Biochemist: The target is a response regulatory domain-containing protein from Oxalobacteraceae, possibly just one domain of it. Where does our antibody Fv sit?

Structural biologist: Across a stretch of loop, the neighbouring strand and a helix. The structures and the changes in binding we discuss are all predictions, not measurements.

Biochemist: The target sequence is MPTILIAEDNLDAMESLTEVLRTEGYAVLAAQDGQVAIEIAKVFKPDVVLTDIDMPNLDGLSLCFQIKANADLANIPVVLLSGRLPIYQPEGVFDVIQKPMLIEEVLSSVRAAVRHSKTSRMESEICTS

The starting Fv is VH: QVQLQQSDAELVKPGASVKISCKASGYDLDFDSIHWAKQKPEQGLEWIGYIKQVIGRIKYNEKFKGKATLTADKSSSTAYMQLNSLTSEDSAVYFCKRDWEAHWGQGTTLTVSS VL: DIQMTQSPASLSVSVGETVTITCRASENIFDRLAWYQQKQGKSPQLLVYAADELADGVPSRFSGSGSGTQYSLKINSLQSEDFGSYYCQHVYRYRYTFGGGTRLEIK

Here is the predicted structure of the unmutated complex.
Amino acid sequence: MPTILIAEDNLDAMESLTEVLRTEGYAVLAAQDGQVAIEIAKVFKPDVVLTDIDMPNLDGLSLCFQIKANADLANIPVVLLSGRLPIYQPEGVFDVIQKPMLIEEVLSSVRAAVRHSKTSRMESEICTS
Amino acid sequence: QVQLQQSDAELVKPGASVKISCKASGYDLDFDSIHWAKQKPEQGLEWIGYIKQVIGRIKYNEKFKGKATLTADKSSSTAYMQLNSLTSEDSAVYFCKRDWEAHWGQGTTLTVSS
Amino acid sequence: DIQMTQSPASLSVSVGETVTITCRASENIFDRLAWYQQKQGKSPQLLVYAADELADGVPSRFSGSGSGTQYSLKINSLQSEDFGSYYCQHVYRYRYTFGGGTRLEIK
Repeated sequence: MPTILIAEDNLDAMESLTEVLRTEGYAVLAAQDGQVAIEIAKVFKPDVVLTDIDMPNLDGLSLCFQIKANADLANIPVVLLSGRLPIYQPEGVFDVIQKPMLIEEVLSSVRAAVRHSKTSRMESEICTS
Repeated sequence: QVQLQQSDAELVKPGASVKISCKASGYDLDFDSIHWAKQKPEQGLEWIGYIKQVIGRIKYNEKFKGKATLTADKSSSTAYMQLNSLTSEDSAVYFCKRDWEAHWGQGTTLTVSS
Repeated sequence: DIQMTQSPASLSVSVGETVTITCRASENIFDRLAWYQQKQGKSPQLLVYAADELADGVPSRFSGSGSGTQYSLKINSLQSEDFGSYYCQHVYRYRYTFGGGTRLEIK
């Protein structure tokens, strides 16, 4: 069962995202800021990280950077939730979902990210023996 | 530096098809979105569609469904737009651009002439 | 598709004047609006994104504003290099229509 880590500081948004993803058959880990999210990612190594950009303590772009800089986590695709689009494609970001979100957008992006995560882990396991 | 280089101008006959390319350099096309736009001489811009290859997301302006087909090739970092059943109404400059990016490809002029 | 109604279609103005161009969306686009400038024979260039954020290198005499369905681009103290065409585009969801454009001619 693929595991999705949600990093979101808004409790209503967190609850809605969790319900949608669990209904789709995913396991969900929740973090209310980027610092908690990176610690959860180090321990549980989720298949996908879904993060808001604007969060306390460690924002979603900084979270993505830290995930990509960590050799054990670098293959985990990161999907951003954005209230405003950045002017350029963020380095290392798998997808960006515009707020306000549609359920179909979240599910489409997460499904693609899960498929990508499975492929990347299989290739990494072949290379690391 | 990020660059989008489009294929050369085309002169084609009505009823033919054409494939316009947009080669990306300086970034990974697989994780980016490429948009296409049409501009007839001395007229406004029309959005044709968009492709993000890694997630299989392709969206078209309803006006261009059946006219345009968007694809991308990760190995060559190139996005493509095929235009079918060409008429004189398809004569225009076609642009590609990155999502969120400040600059565009240089444009490809298509002339459909009998 | 969301329809973008841009006005005026053309303007003829003098250097130093202030110009306002407007775009109306057929539904709420949540500030997902870009403004472009296009010089004759050139590709469009981004001026404003997210309705009110200036792109890098754009002079501060340009400003974007608006929310919901109504948006504006303002050019203060117009310069001779500002002539050309201006387009709004909504970037809400994945269906990104342009406004009809505004041709700005300098007297």

I use H: and L: for its heavy and light chains, numbered sequentially, and leave target residues unprefixed. The best design so far is the incumbent, and each mutant is built on it and compared with it.

Take H:F31R with H:W100D. H:F31 lies against F94 and H116, its backbone hydrogen-bonded to Q89, while H:W100 covers I87 through P90 and V96. What happens to affinity?

Structural biologist: Predicted affinity decreases, and no reliable pose emerges. Replacing both aromatics with charges may remove too much nonpolar contact, but neither mutation can be singled out.

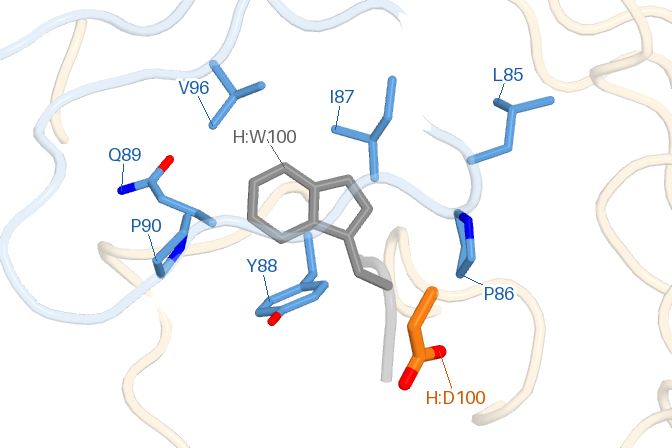
H:W100D beside I87, Y88, Q89 and V96, with the old side chain gray, the new one orange and target residues blue. In every panel, a dashed line is a polar contact in that particular model; a bond that most other predictions lack is treated as absent in the text.

Biochemist: How about recognition with L:A50W and L:R93L? L:A50 grazes R84. L:R93 forms a salt bridge with E105, touches L102 and hydrogen-bonds to Q98 and P100.

Structural biologist: Recognition is predicted to suffer, and the placement is uncertain. Leucine cannot keep the salt bridge, and tryptophan may crowd R84.

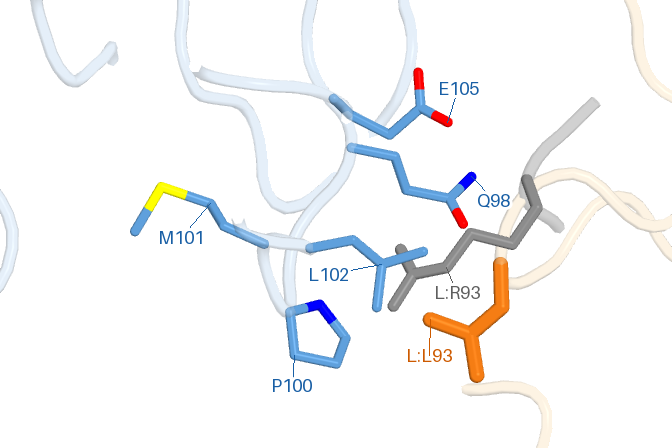
L:R93L with Q98, P100, L102 and E105.

Biochemist: Is binding preserved, improved or reduced by L:A50L with L:A55E? L:A50 only skims R84, and L:A55 has no lasting contact.

Structural biologist: Reduced, in the prediction, with no dependable pose. The old contacts explain little, though bulk at L:50 may again be unwelcome.

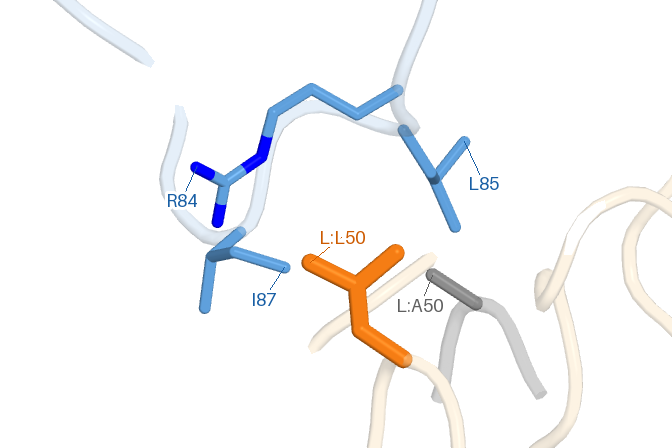
L:A50L near R84, L85 and I87.

Biochemist: Consider affinity with L:R32I and L:Y94V. L:R32 hydrogen-bonds to Q98 and the backbone of S82, G83 and K99, and L:Y94 rests on E105.

Structural biologist: Computed affinity falls, and the complex is poorly defined. Both replacements are nonpolar and branched, plausibly a poor match for these polar partners.

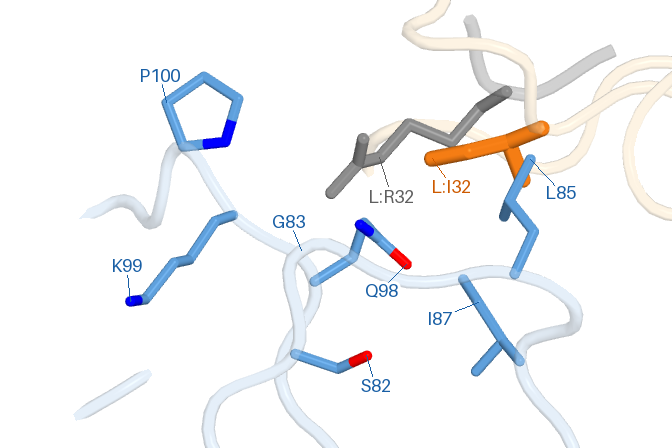
L:R32I with S82, G83, Q98 and K99.

Biochemist: What do L:F30Y and L:V91Y do to recognition? L:F30 touches P100, and L:V91 bonds to Q98 through its backbone.

Structural biologist: Predicted recognition improves, so this becomes the incumbent. L:Y30 has no stable contact, but L:Y91 keeps the Q98 bond, lies against L85 and I87 and hydrogen-bonds to the L85 backbone. A ring with a polar tip seems to suit that loop, although the mutations are not tested separately.

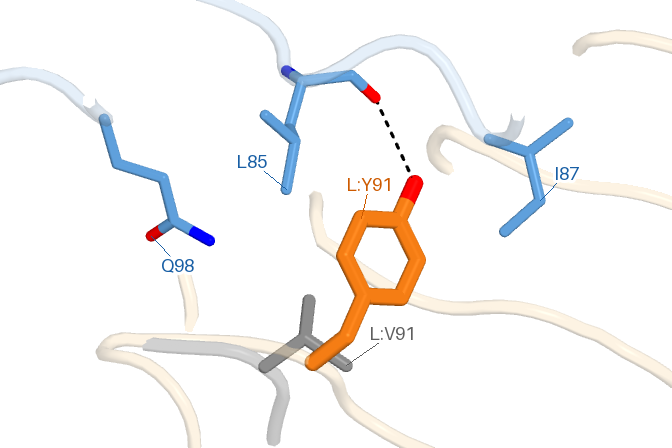
L:V91Y with L85, I87 and Q98.

Biochemist: Does binding hold with L:R32K and L:Y49I? L:R32 now hydrogen-bonds to G83, Q98 and K99, and the framework residue L:Y49 covers P86 and I87.

Structural biologist: It is predicted to weaken. Lysine touches Q98 and keeps only the K99 bond, while isoleucine reaches just P86. L:Y91 also loses I87, and L:R93 loses P100 and E105, so the light chain's fit seems to loosen broadly.

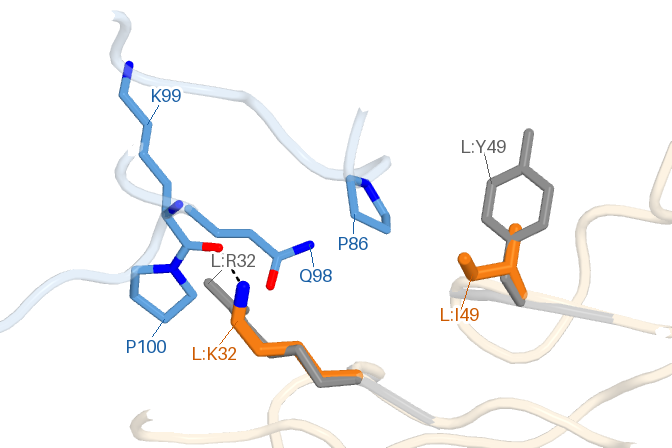
L:R32K and L:Y49I near P86, Q98 and K99, with the old binder laid onto the new pose.

Biochemist: And affinity with H:W100F plus L:Y94L? The tryptophan sits against Y88 and Q89, the tyrosine against E105.

Structural biologist: Predicted affinity drops sharply, without a trustworthy pose. Both side chains shrink and lose their hydrogen-bonding groups, but I cannot say which matters.

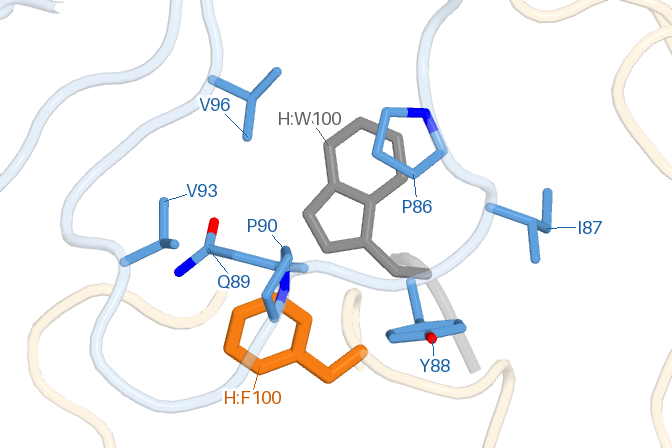
H:W100F near I87, Y88 and Q89, with the mutant laid onto the earlier design's pose.

Biochemist: Help me understand recognition with H:K52N and L:R32Q. H:K52 pairs with D95 and hydrogen-bonds to Q89 and the F94 backbone. L:R32 bonds to G83, Q98 and K99.

Structural biologist: Modelled recognition suffers badly, and the binder finds no convincing position. Asparagine lacks lysine's reach and charge, so losing the D95 salt bridge is a plausible contributor.

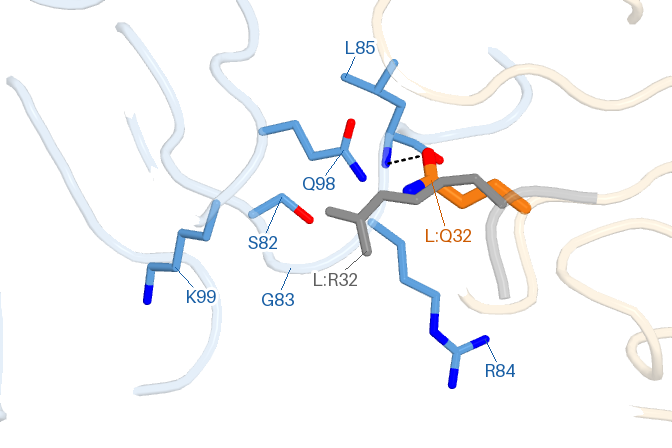
L:R32Q with G83, Q98 and K99.

Biochemist: How does binding respond to H:W100D with L:R93N? H:W100 contacts Y88 and Q89, while L:R93 engages Q98, P100, L102 and E105.

Structural biologist: It improves greatly in the prediction, giving a new incumbent. H:D100 just brushes Y88, and L:N93 keeps only the backbone bond to Q98. L:R32 and L:Y91 lose hydrogen bonds too. But H:R57 gains a salt bridge with E105, and H:I55 reaches S108 and S109. Smaller side chains may let the heavy chain settle against the helix. H:W100D also appears in the first mutant, so its companions evidently matter.

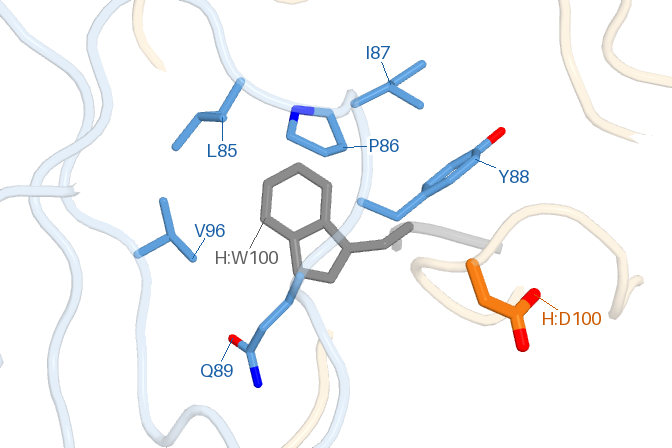
H:W100D with I87, Y88 and Q89.

Biochemist: What is the effect on affinity of H:F31Y and L:Y96W? H:F31 still meets Q89, F94 and H116, and L:Y96 is at the fringe of Q98.

Structural biologist: Computed affinity decreases. H:Y31 keeps those contacts and adds G92 and V93, L:W96 grazes I87, and H:R98 gains a salt bridge with E91. The contacts do not explain the decline.

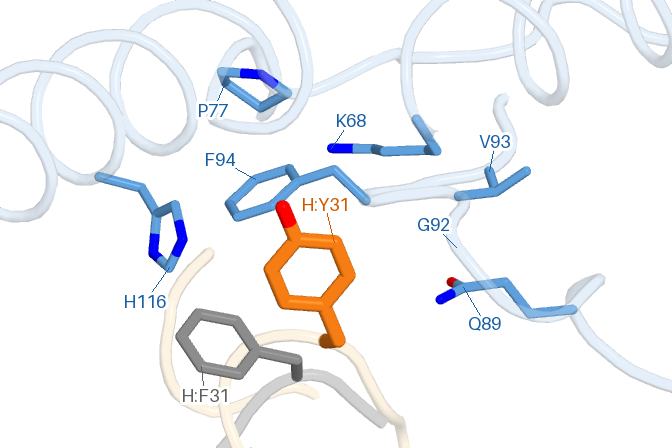
H:F31Y with Q89, G92, V93, F94 and H116.

Biochemist: How is recognition with H:K59I and L:Y94W? In the incumbent, H:K59 pairs with E105, while L:Y94 touches E105 and Q98 and hydrogen-bonds to the latter.

Structural biologist: It is expected to suffer. H:I59 loses contact, and L:W94 leans on Q98 without hydrogen bonds. H:K97 picks up Y88, but that probably cannot replace the lost polar interactions.

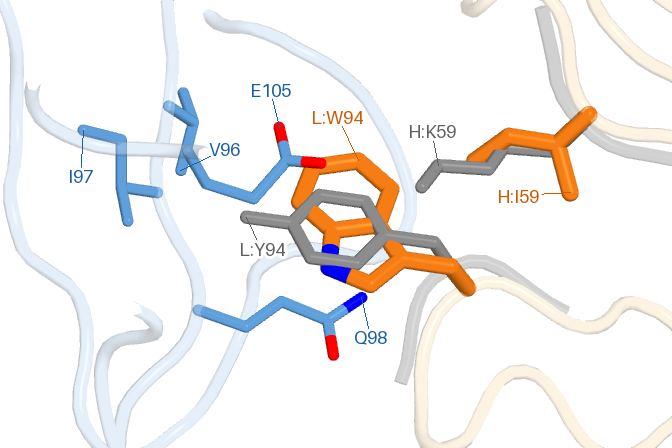
L:Y94W and H:K59I with Q98 and E105.

Biochemist: Is binding preserved after H:I55V and L:R32S? H:I55 contacts F94, D95, S108 and S109, and L:R32 bonds to the backbone of S82, G83 and K99.

Structural biologist: Predicted binding improves, and this pair joins the incumbent. H:V55 sits against S109 and A112, and L:S32 hardly reaches R84. L:Y91 gains contact with L85, and L:Y92 with Q98. Trimming may let these neighbours fit closer. The arginine's bonds are dispensable here, though the losing isoleucine, lysine and glutamine mutants have different companions, so I cannot credit serine alone.

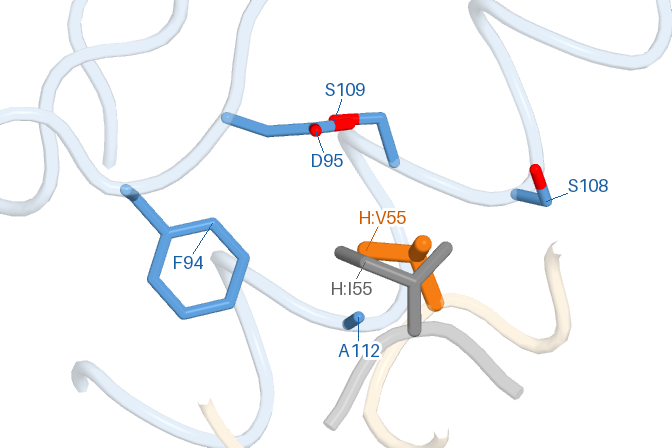
H:I55V with F94, D95, S108, S109 and A112.

Biochemist: Evaluate affinity for H:R57G with H:D99A. H:R57 bridges D95 and E105, and H:D99 touches Y88 and hydrogen-bonds to the Q89 backbone.

Structural biologist: Predicted affinity falls steeply, with no settled pose. Neither replacement can make those polar interactions, so anchors on both the acidic patch and the loop probably go.

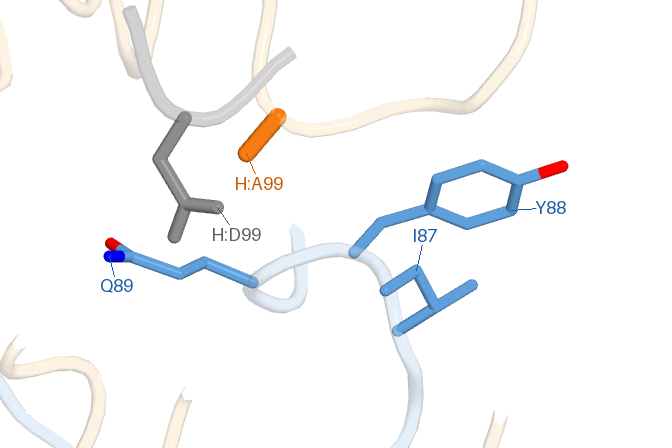
H:D99A with I87, Y88 and Q89.

Biochemist: What becomes of recognition with H:K52Q and L:N93M? H:K52 holds Q89, F94 and D95, and L:N93 has its backbone bond to Q98.

Structural biologist: It is much poorer in the model. Both new residues merely brush their old partners, although H:F31 regains a backbone bond to Q89. As with asparagine, a neutral amide at H:52 seems a poor substitute for the charge facing D95.

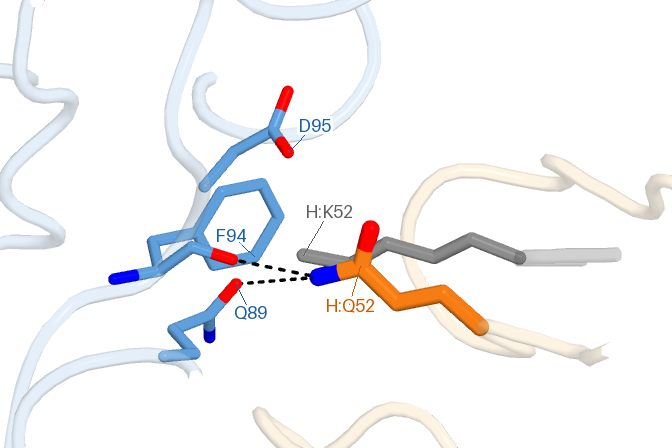
H:K52Q with Q89, F94 and D95.

Biochemist: Where does binding go with H:K59Y and L:Y94N? H:K59 pairs with E105, and L:Y94 now lies against L85 and Q98, bonding to the Q98 backbone.

Structural biologist: It is predicted to be greatly reduced. H:Y59 offers E105 only a hydrogen bond, and L:N94 keeps a backbone bond to Q98 but loses the packing. L:Y49 gains Y88, yet H:D99 and L:Y92 lose their contacts. Hydrogen bonds apparently cannot stand in for the charge and the ring together.

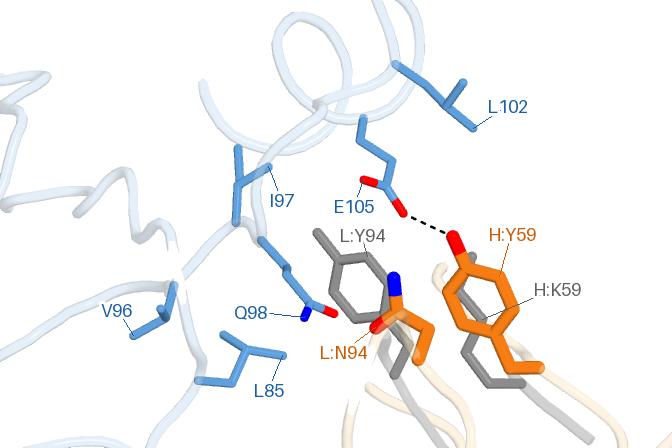
L:Y94N and H:K59Y with L85, Q98 and E105.

Biochemist: How does affinity fare with H:R57K and L:N93Q? The arginine spans D95 and E105, and the asparagine's backbone bonds to Q98.

Structural biologist: Computed affinity decreases sharply, and the pose is unreliable. Lysine keeps the charge but may not span both acids as arginine's broad guanidinium does. The longer glutamine could also be responsible.

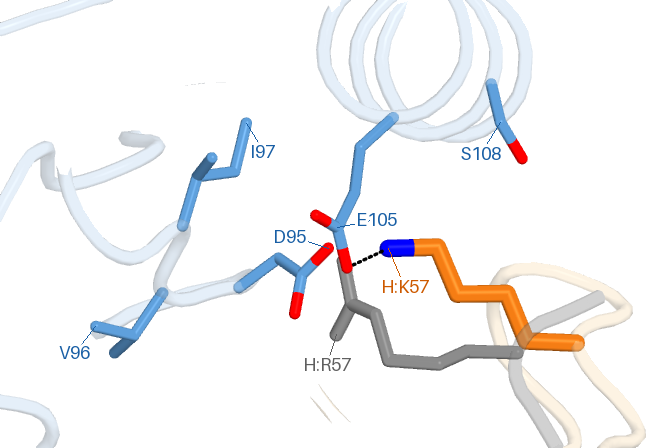
H:R57K with D95 and E105.

Biochemist: And recognition with L:A34S and L:Y94I? L:A34 lightly touches I87, while L:Y94 contacts L85 and Q98 and bonds to the Q98 backbone.

Structural biologist: Predicted recognition suffers heavily. L:S34 has no persistent contact, and L:I94 keeps only the packing against Q98. H:K52 adds contact with D95, but L:Y92 and L:N93 both lose Q98. The tyrosine may help organise this whole loop.

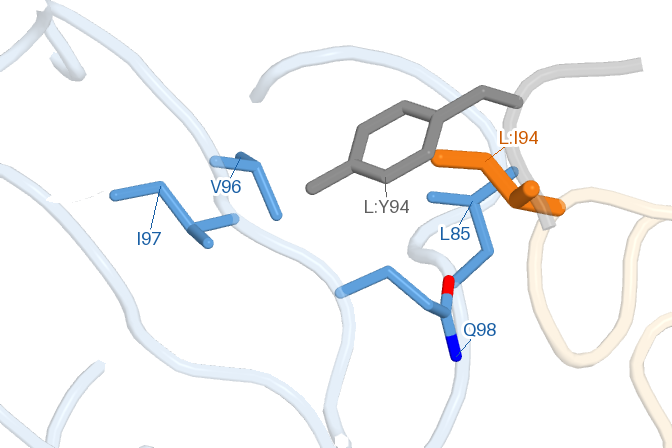
L:Y94I with L85, I97 and Q98.

Biochemist: Which design is best overall?

Structural biologist: The incumbent carrying H:I55V, H:W100D, L:F30Y, L:R32S, L:V91Y and L:R93N. Its predicted binding is far better than the starting design's, and its interface is modelled with confidence.

Its sequence is VH: QVQLQQSDAELVKPGASVKISCKASGYDLDFDSIHWAKQKPEQGLEWIGYIKQVVGRIKYNEKFKGKATLTADKSSSTAYMQLNSLTSEDSAVYFCKRDDEAHWGQGTTLTVSS VL: DIQMTQSPASLSVSVGETVTITCRASENIYDSLAWYQQKQGKSPQLLVYAADELADGVPSRFSGSGSGTQYSLKINSLQSEDFGSYYCQHYYNYRYTFGGGTRLEIK

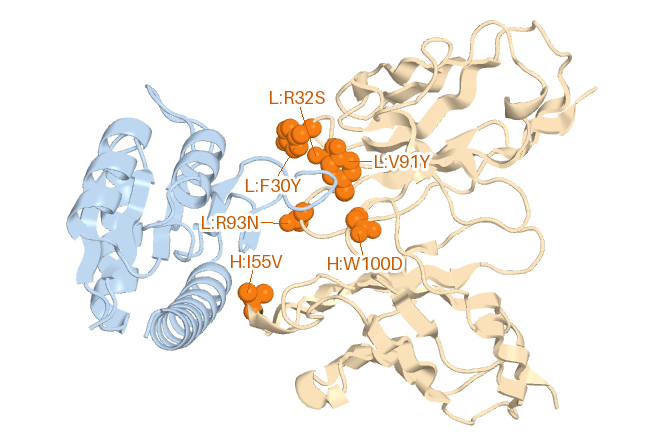
The final complex, with the target pale blue, the binder pale orange and side chains that differ from the start as orange spheres.

Biochemist: So what does this target want from a binder?

Structural biologist: The predictions favor long, positively charged side chains facing D95 and E105, supplied by H:K52, H:R57 and H:K59. Beside them, H:F31 and H:V54 give nonpolar cover to F94, and a compact H:V55 meets the helix. Tyrosines at L:49, L:91, L:92 and L:94 line L85 through I87 and Q98, while H:D99 hydrogen-bonds to the Q89 backbone.

They also favor small polar residues at L:32, L:93 and H:100, in the combinations seen here, even at the cost of contacts. Avoid neutralising those heavy-chain positive charges, swapping H:R57 for lysine, replacing L:Y94 or enlarging L:A50. Every mutant pairs mutations, so each of these preferences remains an inference.